# Designing a minibinder against an Alteromonadales acetyltransferase

The target is an acetyltransferase from Alteromonadales, or possibly one domain of it.

Target sequence: MSKPVLVLGAGGHAAVVVDMLQQLNCTVLGLVAKEQPKANPVFEGLTWYSSDDDVLSFDRDSILLVNAIGSLPGQEVRFKVHQQFKQLGYSFMTIVSPKAIVSDYAILSEGVQVMPATIVNVNAYIGEGTILNTGSIIEHDCVIGKHNHIAPGAVLSGAVNTGDYVHIATGAKVIQGIQIGERALVGAGATVTKNLESNKTLYVAKPFLR

Starting binder, 74 residues: REALERAAEKARKELRAYVAENYGEEIADKHMDDVDEYLENGGGNAEDSERVHADPELRRLYIKYKRAYRKARR

Predicted starting complex, target first:
Amino acid sequence: MSKPVLVLGAGGHAAVVVDMLQQLNCTVLGLVAKEQPKANPVFEGLTWYSSDDDVLSFDRDSILLVNAIGSLPGQEVRFKVHQQFKQLGYSFMTIVSPKAIVSDYAILSEGVQVMPATIVNVNAYIGEGTILNTGSIIEHDCVIGKHNHIAPGAVLSGAVNTGDYVHIATGAKVIQGIQIGERALVGAGATVTKNLESNKTLYVAKPFLR
Amino acid sequence: REALERAAEKARKELRAYVAENYGEEIADKHMDDVDEYLENGGGNAEDSERVHADPELRRLYIKYKRAYRKARR
């Protein structure tokens, strides 16, 4: 019997995660968020816990945590929450959507979230806490660092390597063999054709509006 | 069904033996607890993935166990 889970966060990402947990027939104990969750049918029946301290009332060996705080560029809240509860001995669930395609030869680290329609191909390695968001493609032999966000529709070609804390925004594309340094940001819709150094941002020209 | 379970048990023993021989008994116990948690619950401390990534033989043995485990539960 699978362990019950406690979901951290109650925003849009949390709604998708809870929907996935329901499809997996996983027991959800509740949502943890400072502010009352906005009405959402997917949250019906779930207990609201208003403080991170409420997590401590659950035995760390009896539950898994799900970090459903969204990952936005330049924000560290999601990572800090992960680190806090790991230091307290809690474990994070690695979640694979039933609607994703993940090779048995891929390695998914703790707390990885593979969202619907995502493909993770042979020999890929996905670092702890990384989100592979809806419809993203991780090709063969990619090595993806910790606490990355591969946003919806992003495509990483074969043997792409990223450092930790990388954000590859919606619809971005990375060609084969590219190295992307830690904390780099790839802008939405960008095509990455050269290595990107740590802490750099690759921008895309803004669209014209007439 | 029973043959698939025996194959999974054999693969598990091989994996644990490798970790114990190369990393020690304490690490082997934790490694196997983490791996079993991941395979059973779809999450948890998805085992020691940095060590699995860094050691090709460990990766091979882990993938062998993972695949055998999944076949036995189908």

The target's site is mostly loops, including Lys3, Thr94, the stretch from Asp104 to Glu110, Tyr125 and Lys146. Binder helices 2, 3 and 4 face it. All structures and binding changes here come from computation, not experiment. Each variant makes two substitutions in the baseline, the best binder so far.

## Variant 1

Does predicted binding fall with p.Ser49Ala and p.Arg59Lys?

No, it rises, and this becomes the baseline. In helix 3, Ala49 rests against target Ser109 as serine did, perhaps helped by alanine's preference for helices. In helix 4, Lys59 loses arginine's hydrogen bonds to the backbone of target Tyr105 and Asn123, so the contacts alone do not explain the gain.

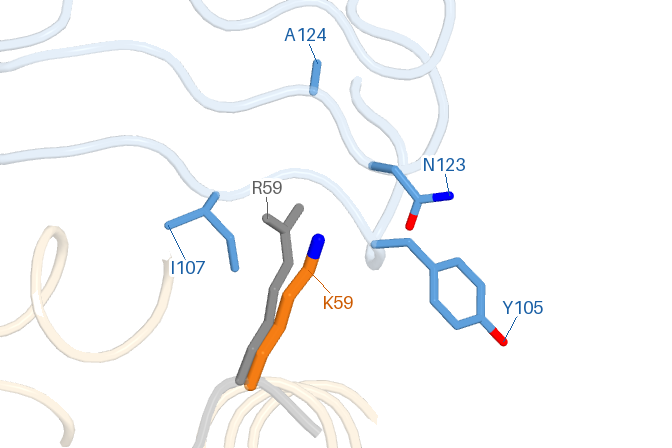
Binder p.Arg59Lys beside target Tyr105, Ile107 and Asn123, with the old side chain gray, the new one orange and target residues blue. Dashes in these pictures mark polar contacts in a single prediction; the description keeps to bonds found in a majority of the models.

## Variant 2

Would p.Asp48His and p.His53Leu make the modelled complex more or less stable?

More stable, and both are carried forward. In helix 3, Leu53 keeps target Tyr125 but loses Val143, while position 48 has no lasting target contact either way. Removing aspartate's charge might help near an acidic part of the target, but the cause is unclear.

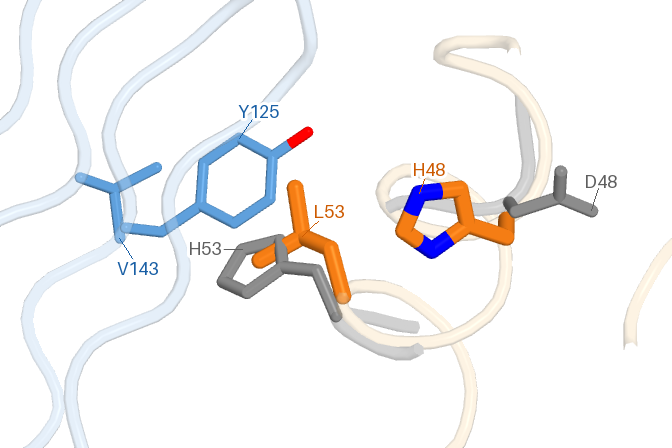
Binder p.His53Leu and p.Asp48His with target Tyr125 and Val143.

## Variant 3

What would you anticipate from p.Gly42Glu and p.Leu53Phe?

A large decline in predicted binding, so the baseline stays. Phe53 reaches both target Tyr125 and Val143. However, loop position 42 loses its backbone hydrogen bond with target Thr94, which binder Gly44 takes over, and binder Ala46 loses its bond to target Glu110. The loop may need glycine's flexibility.

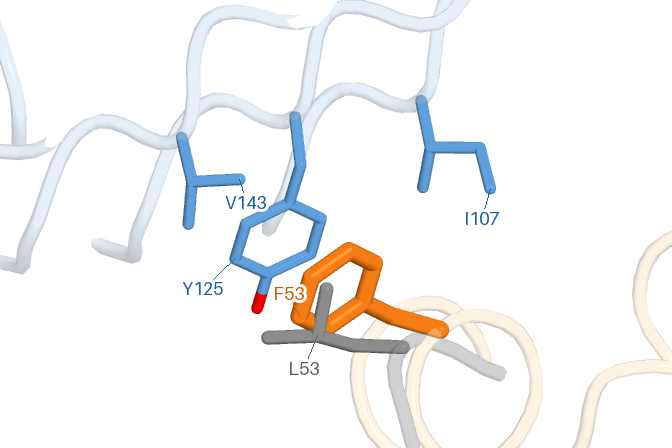
Binder p.Leu53Phe with target Ile107, Tyr125 and Val143.

## Variant 4

After p.Glu37Asp and p.Arg70Tyr, does predicted binding drop?

Yes, sharply, and neither is kept. Two salt bridges disappear: Glu37 in helix 2 with target Lys3, and Arg70 in helix 4 with target Asp104. Aspartate keeps the charge but is probably too short, while tyrosine has no charge to offer.

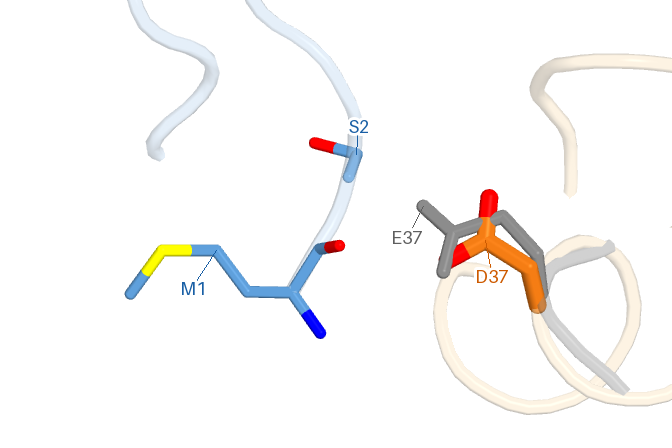
Binder p.Glu37Asp near target Met1 and Ser2, with the old binder laid onto the new pose.

## Variant 5

With p.Asn41Glu and p.Gly44His, is the modelled complex more or less stable?

Much less stable, and the baseline stands. Glu41 in helix 2 still lies against target Lys3 but loses the hydrogen bond to its backbone, plausibly because glutamate lacks asparagine's amide donor. In the loop, His44 only grazes target Thr94 and its surroundings.

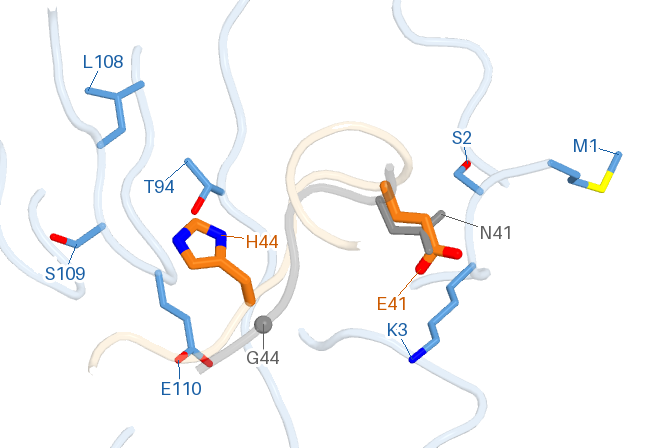
Binder p.Asn41Glu and p.Gly44His with target Ser2, Lys3, Thr94 and Glu110.

## Variant 6

What outcome would you expect from p.Gly43Ser and p.Ala49Gly?

A steep decline in predicted binding, so both are dropped. Ser43 in the loop bonds to the backbone of target Val96, but the binder shifts, losing its bonds to target Lys3's side chain and Glu110. Gly49 no longer meets target Ser109 and may also loosen helix 3.

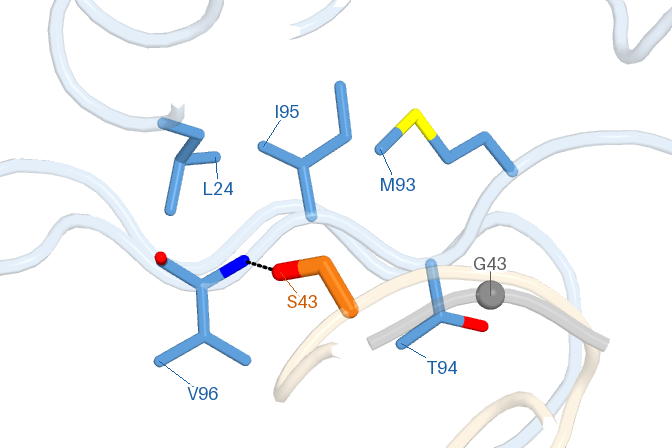
Binder p.Gly43Ser near target Thr94 and Val96, with the old binder laid onto the new pose.

## Variant 7

Do p.Asn41Trp and p.Ile63Gln lower predicted binding?

Yes, greatly, and the baseline is unchanged. Trp41 lies against target Ser2 and Lys3 without asparagine's hydrogen bond. Gln63 in helix 4 gains a bond to the backbone of target Tyr105, but binder Tyr62 loses target Ile107. A polar residue may suit this hydrophobic patch poorly.

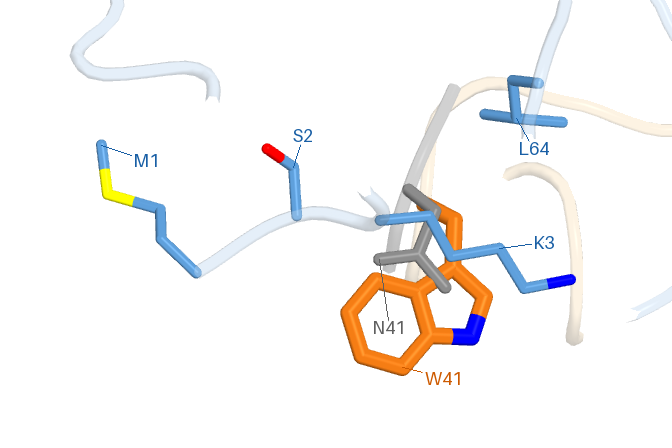
Binder p.Asn41Trp with target Ser2, Lys3 and Leu64.

## Variant 8

Would p.Leu53His and p.Lys59Arg raise or lower the complex's predicted stability?

They raise it, giving a new baseline. Both restore starting residues. His53 regains target Val143, and Arg59 lies against target Ile107 and bonds to the backbone of Asn123 and Ala124, as suits its several hydrogen bond donors. Binder Asn45 also gains a bond to target Lys86. The earlier gains may therefore have come from Ala49 and His48, though neither is tested alone.

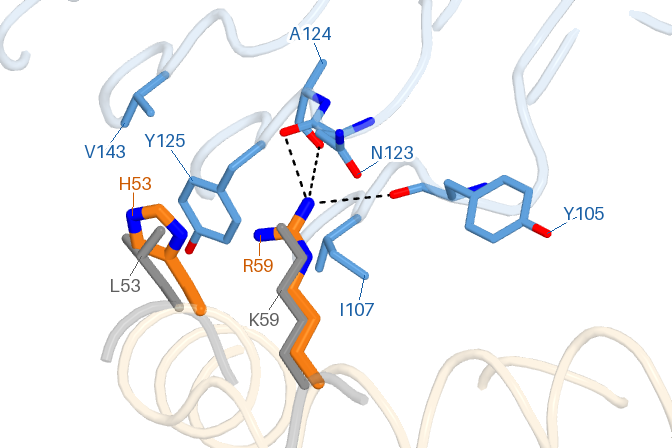
Binder p.Lys59Arg and p.Leu53His with target Ile107, Asn123, Ala124, Tyr125 and Val143.

## Variant 9

What do you anticipate for p.Glu37Arg and p.Ala46Gln?

A large fall in predicted binding, so neither is retained. Gln46 in helix 3 keeps alanine's contacts with target Glu110 and Glu128. Arg37 is the likelier cause: it replaces the salt bridge to target Lys3 with a like charge, and binder Asn41 also loses hold of that lysine.

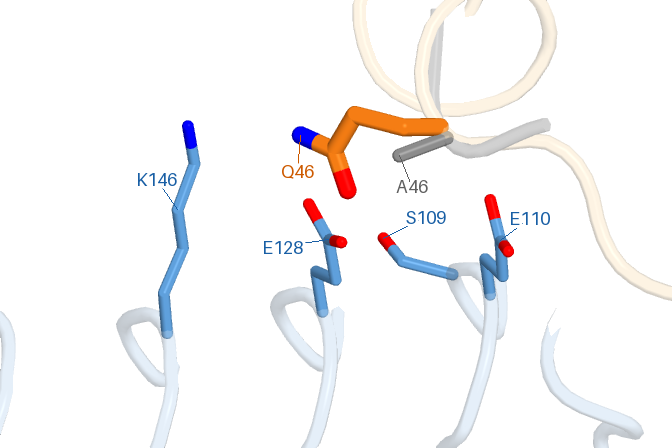
Binder p.Ala46Gln with target Glu110, Glu128 and Lys146.

## Variant 10

Is binding predicted to weaken after p.Asn41Ser and p.Arg70His?

Yes, considerably, and the baseline holds. Ser41 touches target Ser2 but seems too short to bond to Lys3. His70, shorter than arginine and mostly neutral, gives up the salt bridge with target Asp104.

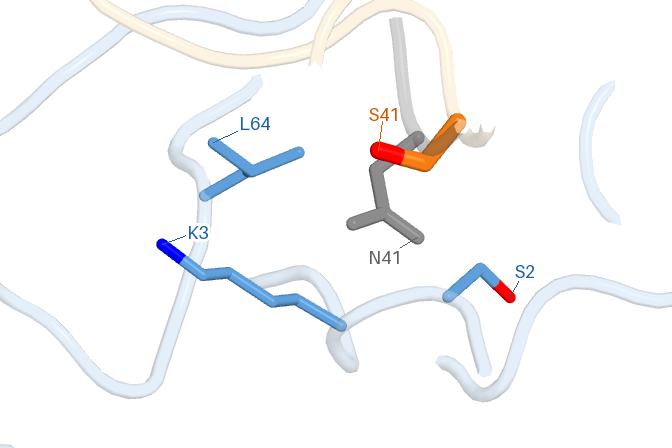
Binder p.Asn41Ser with target Ser2, Lys3 and Leu64.

## Variant 11

If p.Gly44Thr and p.Arg67Lys go in, does the modelled complex gain or lose stability?

It loses a great deal, and both are discarded. Lys67 in helix 4 keeps the hydrogen bond to target Tyr105 but, despite its charge, loses the salt bridge to Asp104. Thr44 adds only glancing contacts and may strain the loop, where binder Asn45 releases target Lys86.

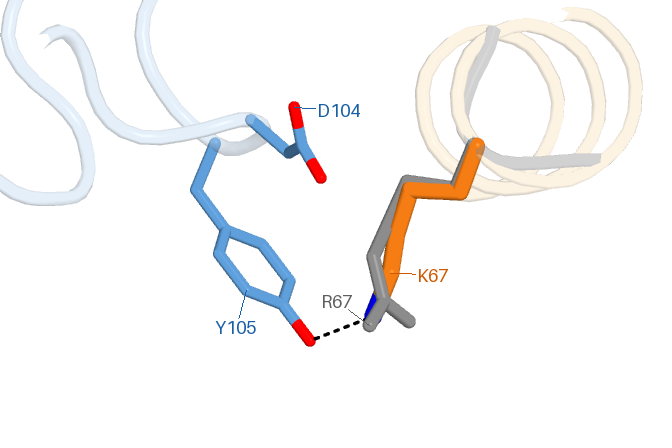
Binder p.Arg67Lys with target Asp104 and Tyr105.

## Variant 12

What would you expect of p.Ala46Gly and p.Ala49Phe?

A decline in predicted binding, so the baseline remains. Gly46 keeps the backbone bond to target Glu110 but loses Glu128. Phe49 spreads across target Ile107, Leu108 and Ser109, while binder Val52 loses Ile107, suggesting that the ring displaces existing packing.

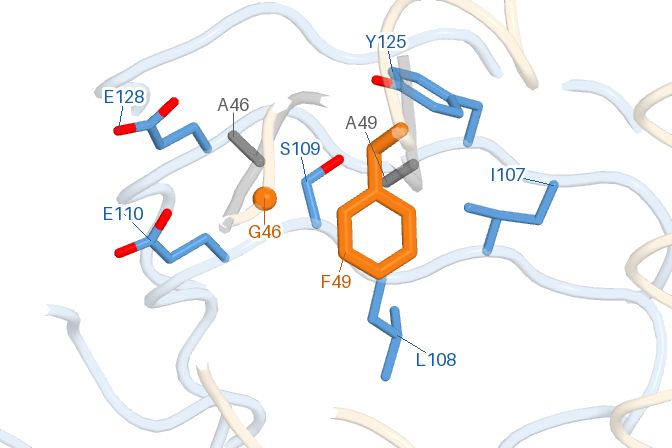
Binder p.Ala49Phe and p.Ala46Gly with target Ile107, Ser109, Glu110 and Glu128.

## Variant 13

Does predicted binding go down with p.Gly44Leu and p.Asn45Tyr?

Yes, by a wide margin, and neither goes forward. Tyr45 loses asparagine's hydrogen bonds to target Lys86 and Ser91, and Leu44 only brushes the surface. Binder His53, Arg59 and Ile63 lose contacts too, so a bulkier loop may unsettle the helices that follow.

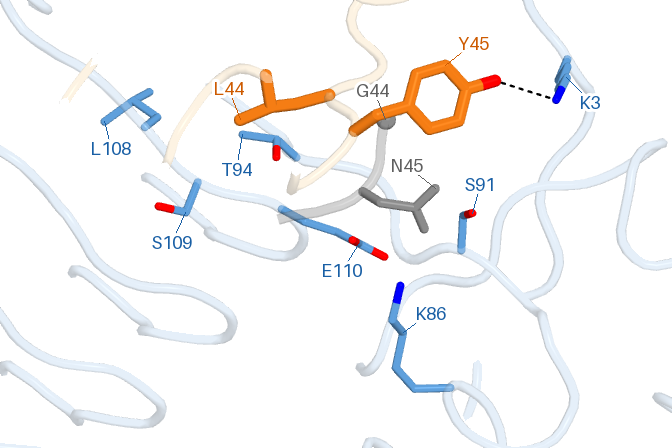
Binder p.Asn45Tyr and p.Gly44Leu with target Lys86, Ser91, Thr94 and Glu110.

## Variant 14

Would the modelled complex be more or less stable with p.Ala46Leu and p.His53Glu?

Far less stable, leaving the baseline in place. Leu46 meets target Thr94 and Leu108 but loses the backbone bond to Glu110. Glu53 keeps target Tyr125 and loses Val143, and its charge probably fits this largely nonpolar spot badly.

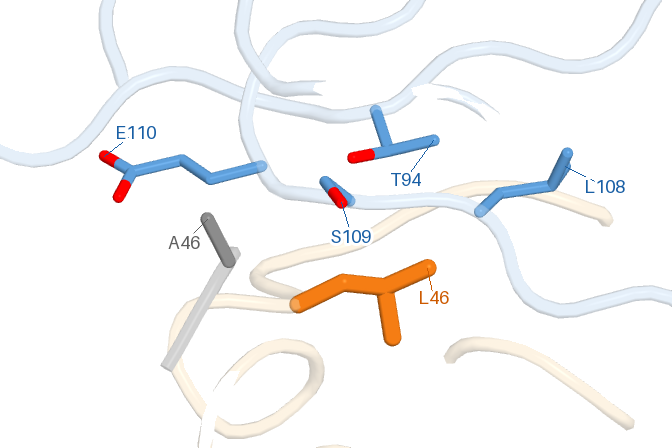
Binder p.Ala46Leu near target Thr94, Leu108 and Glu110, with the old binder laid onto the new pose.

## Variant 15

What outcome do you anticipate from p.Glu50Arg and p.Ile63Tyr?

A large decline in predicted binding, so both are set aside. In helix 3, Glu50 pairs with target Lys146 despite sitting near Glu128, whereas Arg50 faces that lysine with a like charge. Tyr63 bonds to the backbone of target Tyr105 but may crowd binder Arg59, which loses target Asn123.

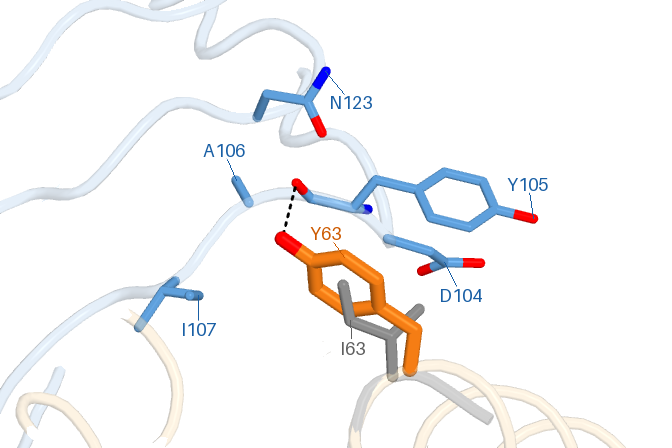
Binder p.Ile63Tyr with target Tyr105, Ile107 and Asn123.

## Variant 16

After p.Ala49Arg and p.Lys66Glu, does predicted binding fall?

Yes, steeply, and the baseline stays. The binder cannot be placed reliably, so any explanation is tentative. Lys66 in helix 4 bonds to the backbone of target Asp104 and Ala106, whereas glutamate cannot donate those bonds and may repel Asp104. Arg49 may be too large beside target Ser109.

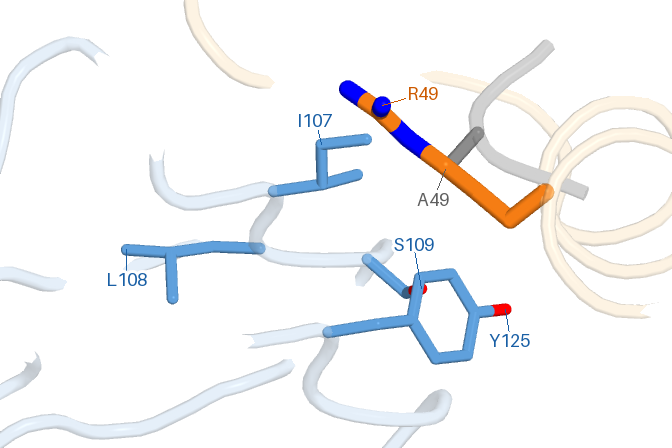
Binder p.Ala49Arg with target Ile107, Ser109 and Tyr125.

## What the target wants

Variant 8 is the best design, with a confidently modelled interface and far better predicted binding than the start. It differs only by p.Asp48His and p.Ser49Ala.

Final sequence: REALERAAEKARKELRAYVAENYGEEIADKHMDDVDEYLENGGGNAEHAERVHADPELRRLYIKYKRAYRKARR

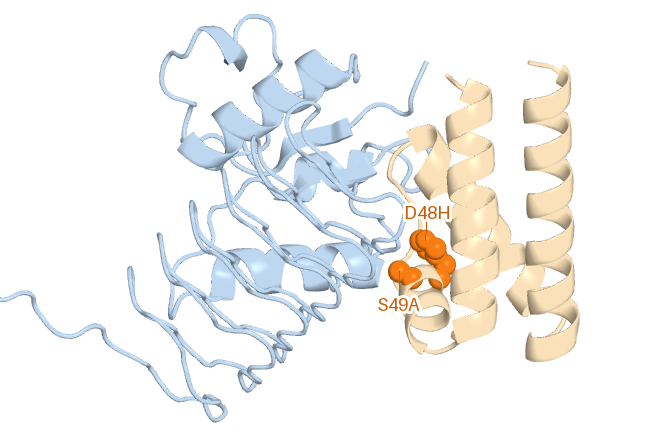
The final complex, with the target pale blue, the binder pale orange and side chains that differ from the start as orange spheres.

Because substitutions come in pairs, advice on single positions is inference. The predictions favor long, complementary charges: binder Glu37 for target Lys3, Glu50 for target Lys146, and Lys66, Arg67 and Arg70 around target Asp104. They favor hydrophobic binder residues Val52, Tyr62 and Ile63 against target Ile107, with His53 on target Tyr125 and Val143. Binder Asn41 and Arg59 supply hydrogen bonds to the target backbone, and Asn45 bonds to target Lys86 and Ser91.

The predictions also favor glycines at binder positions 42 to 44, alanines at 46 and 49, and possibly histidine over aspartate at 48. They disfavor reversing or shortening the charged side chains, adding bulk to the loop, and gaining a new contact at the cost of established ones.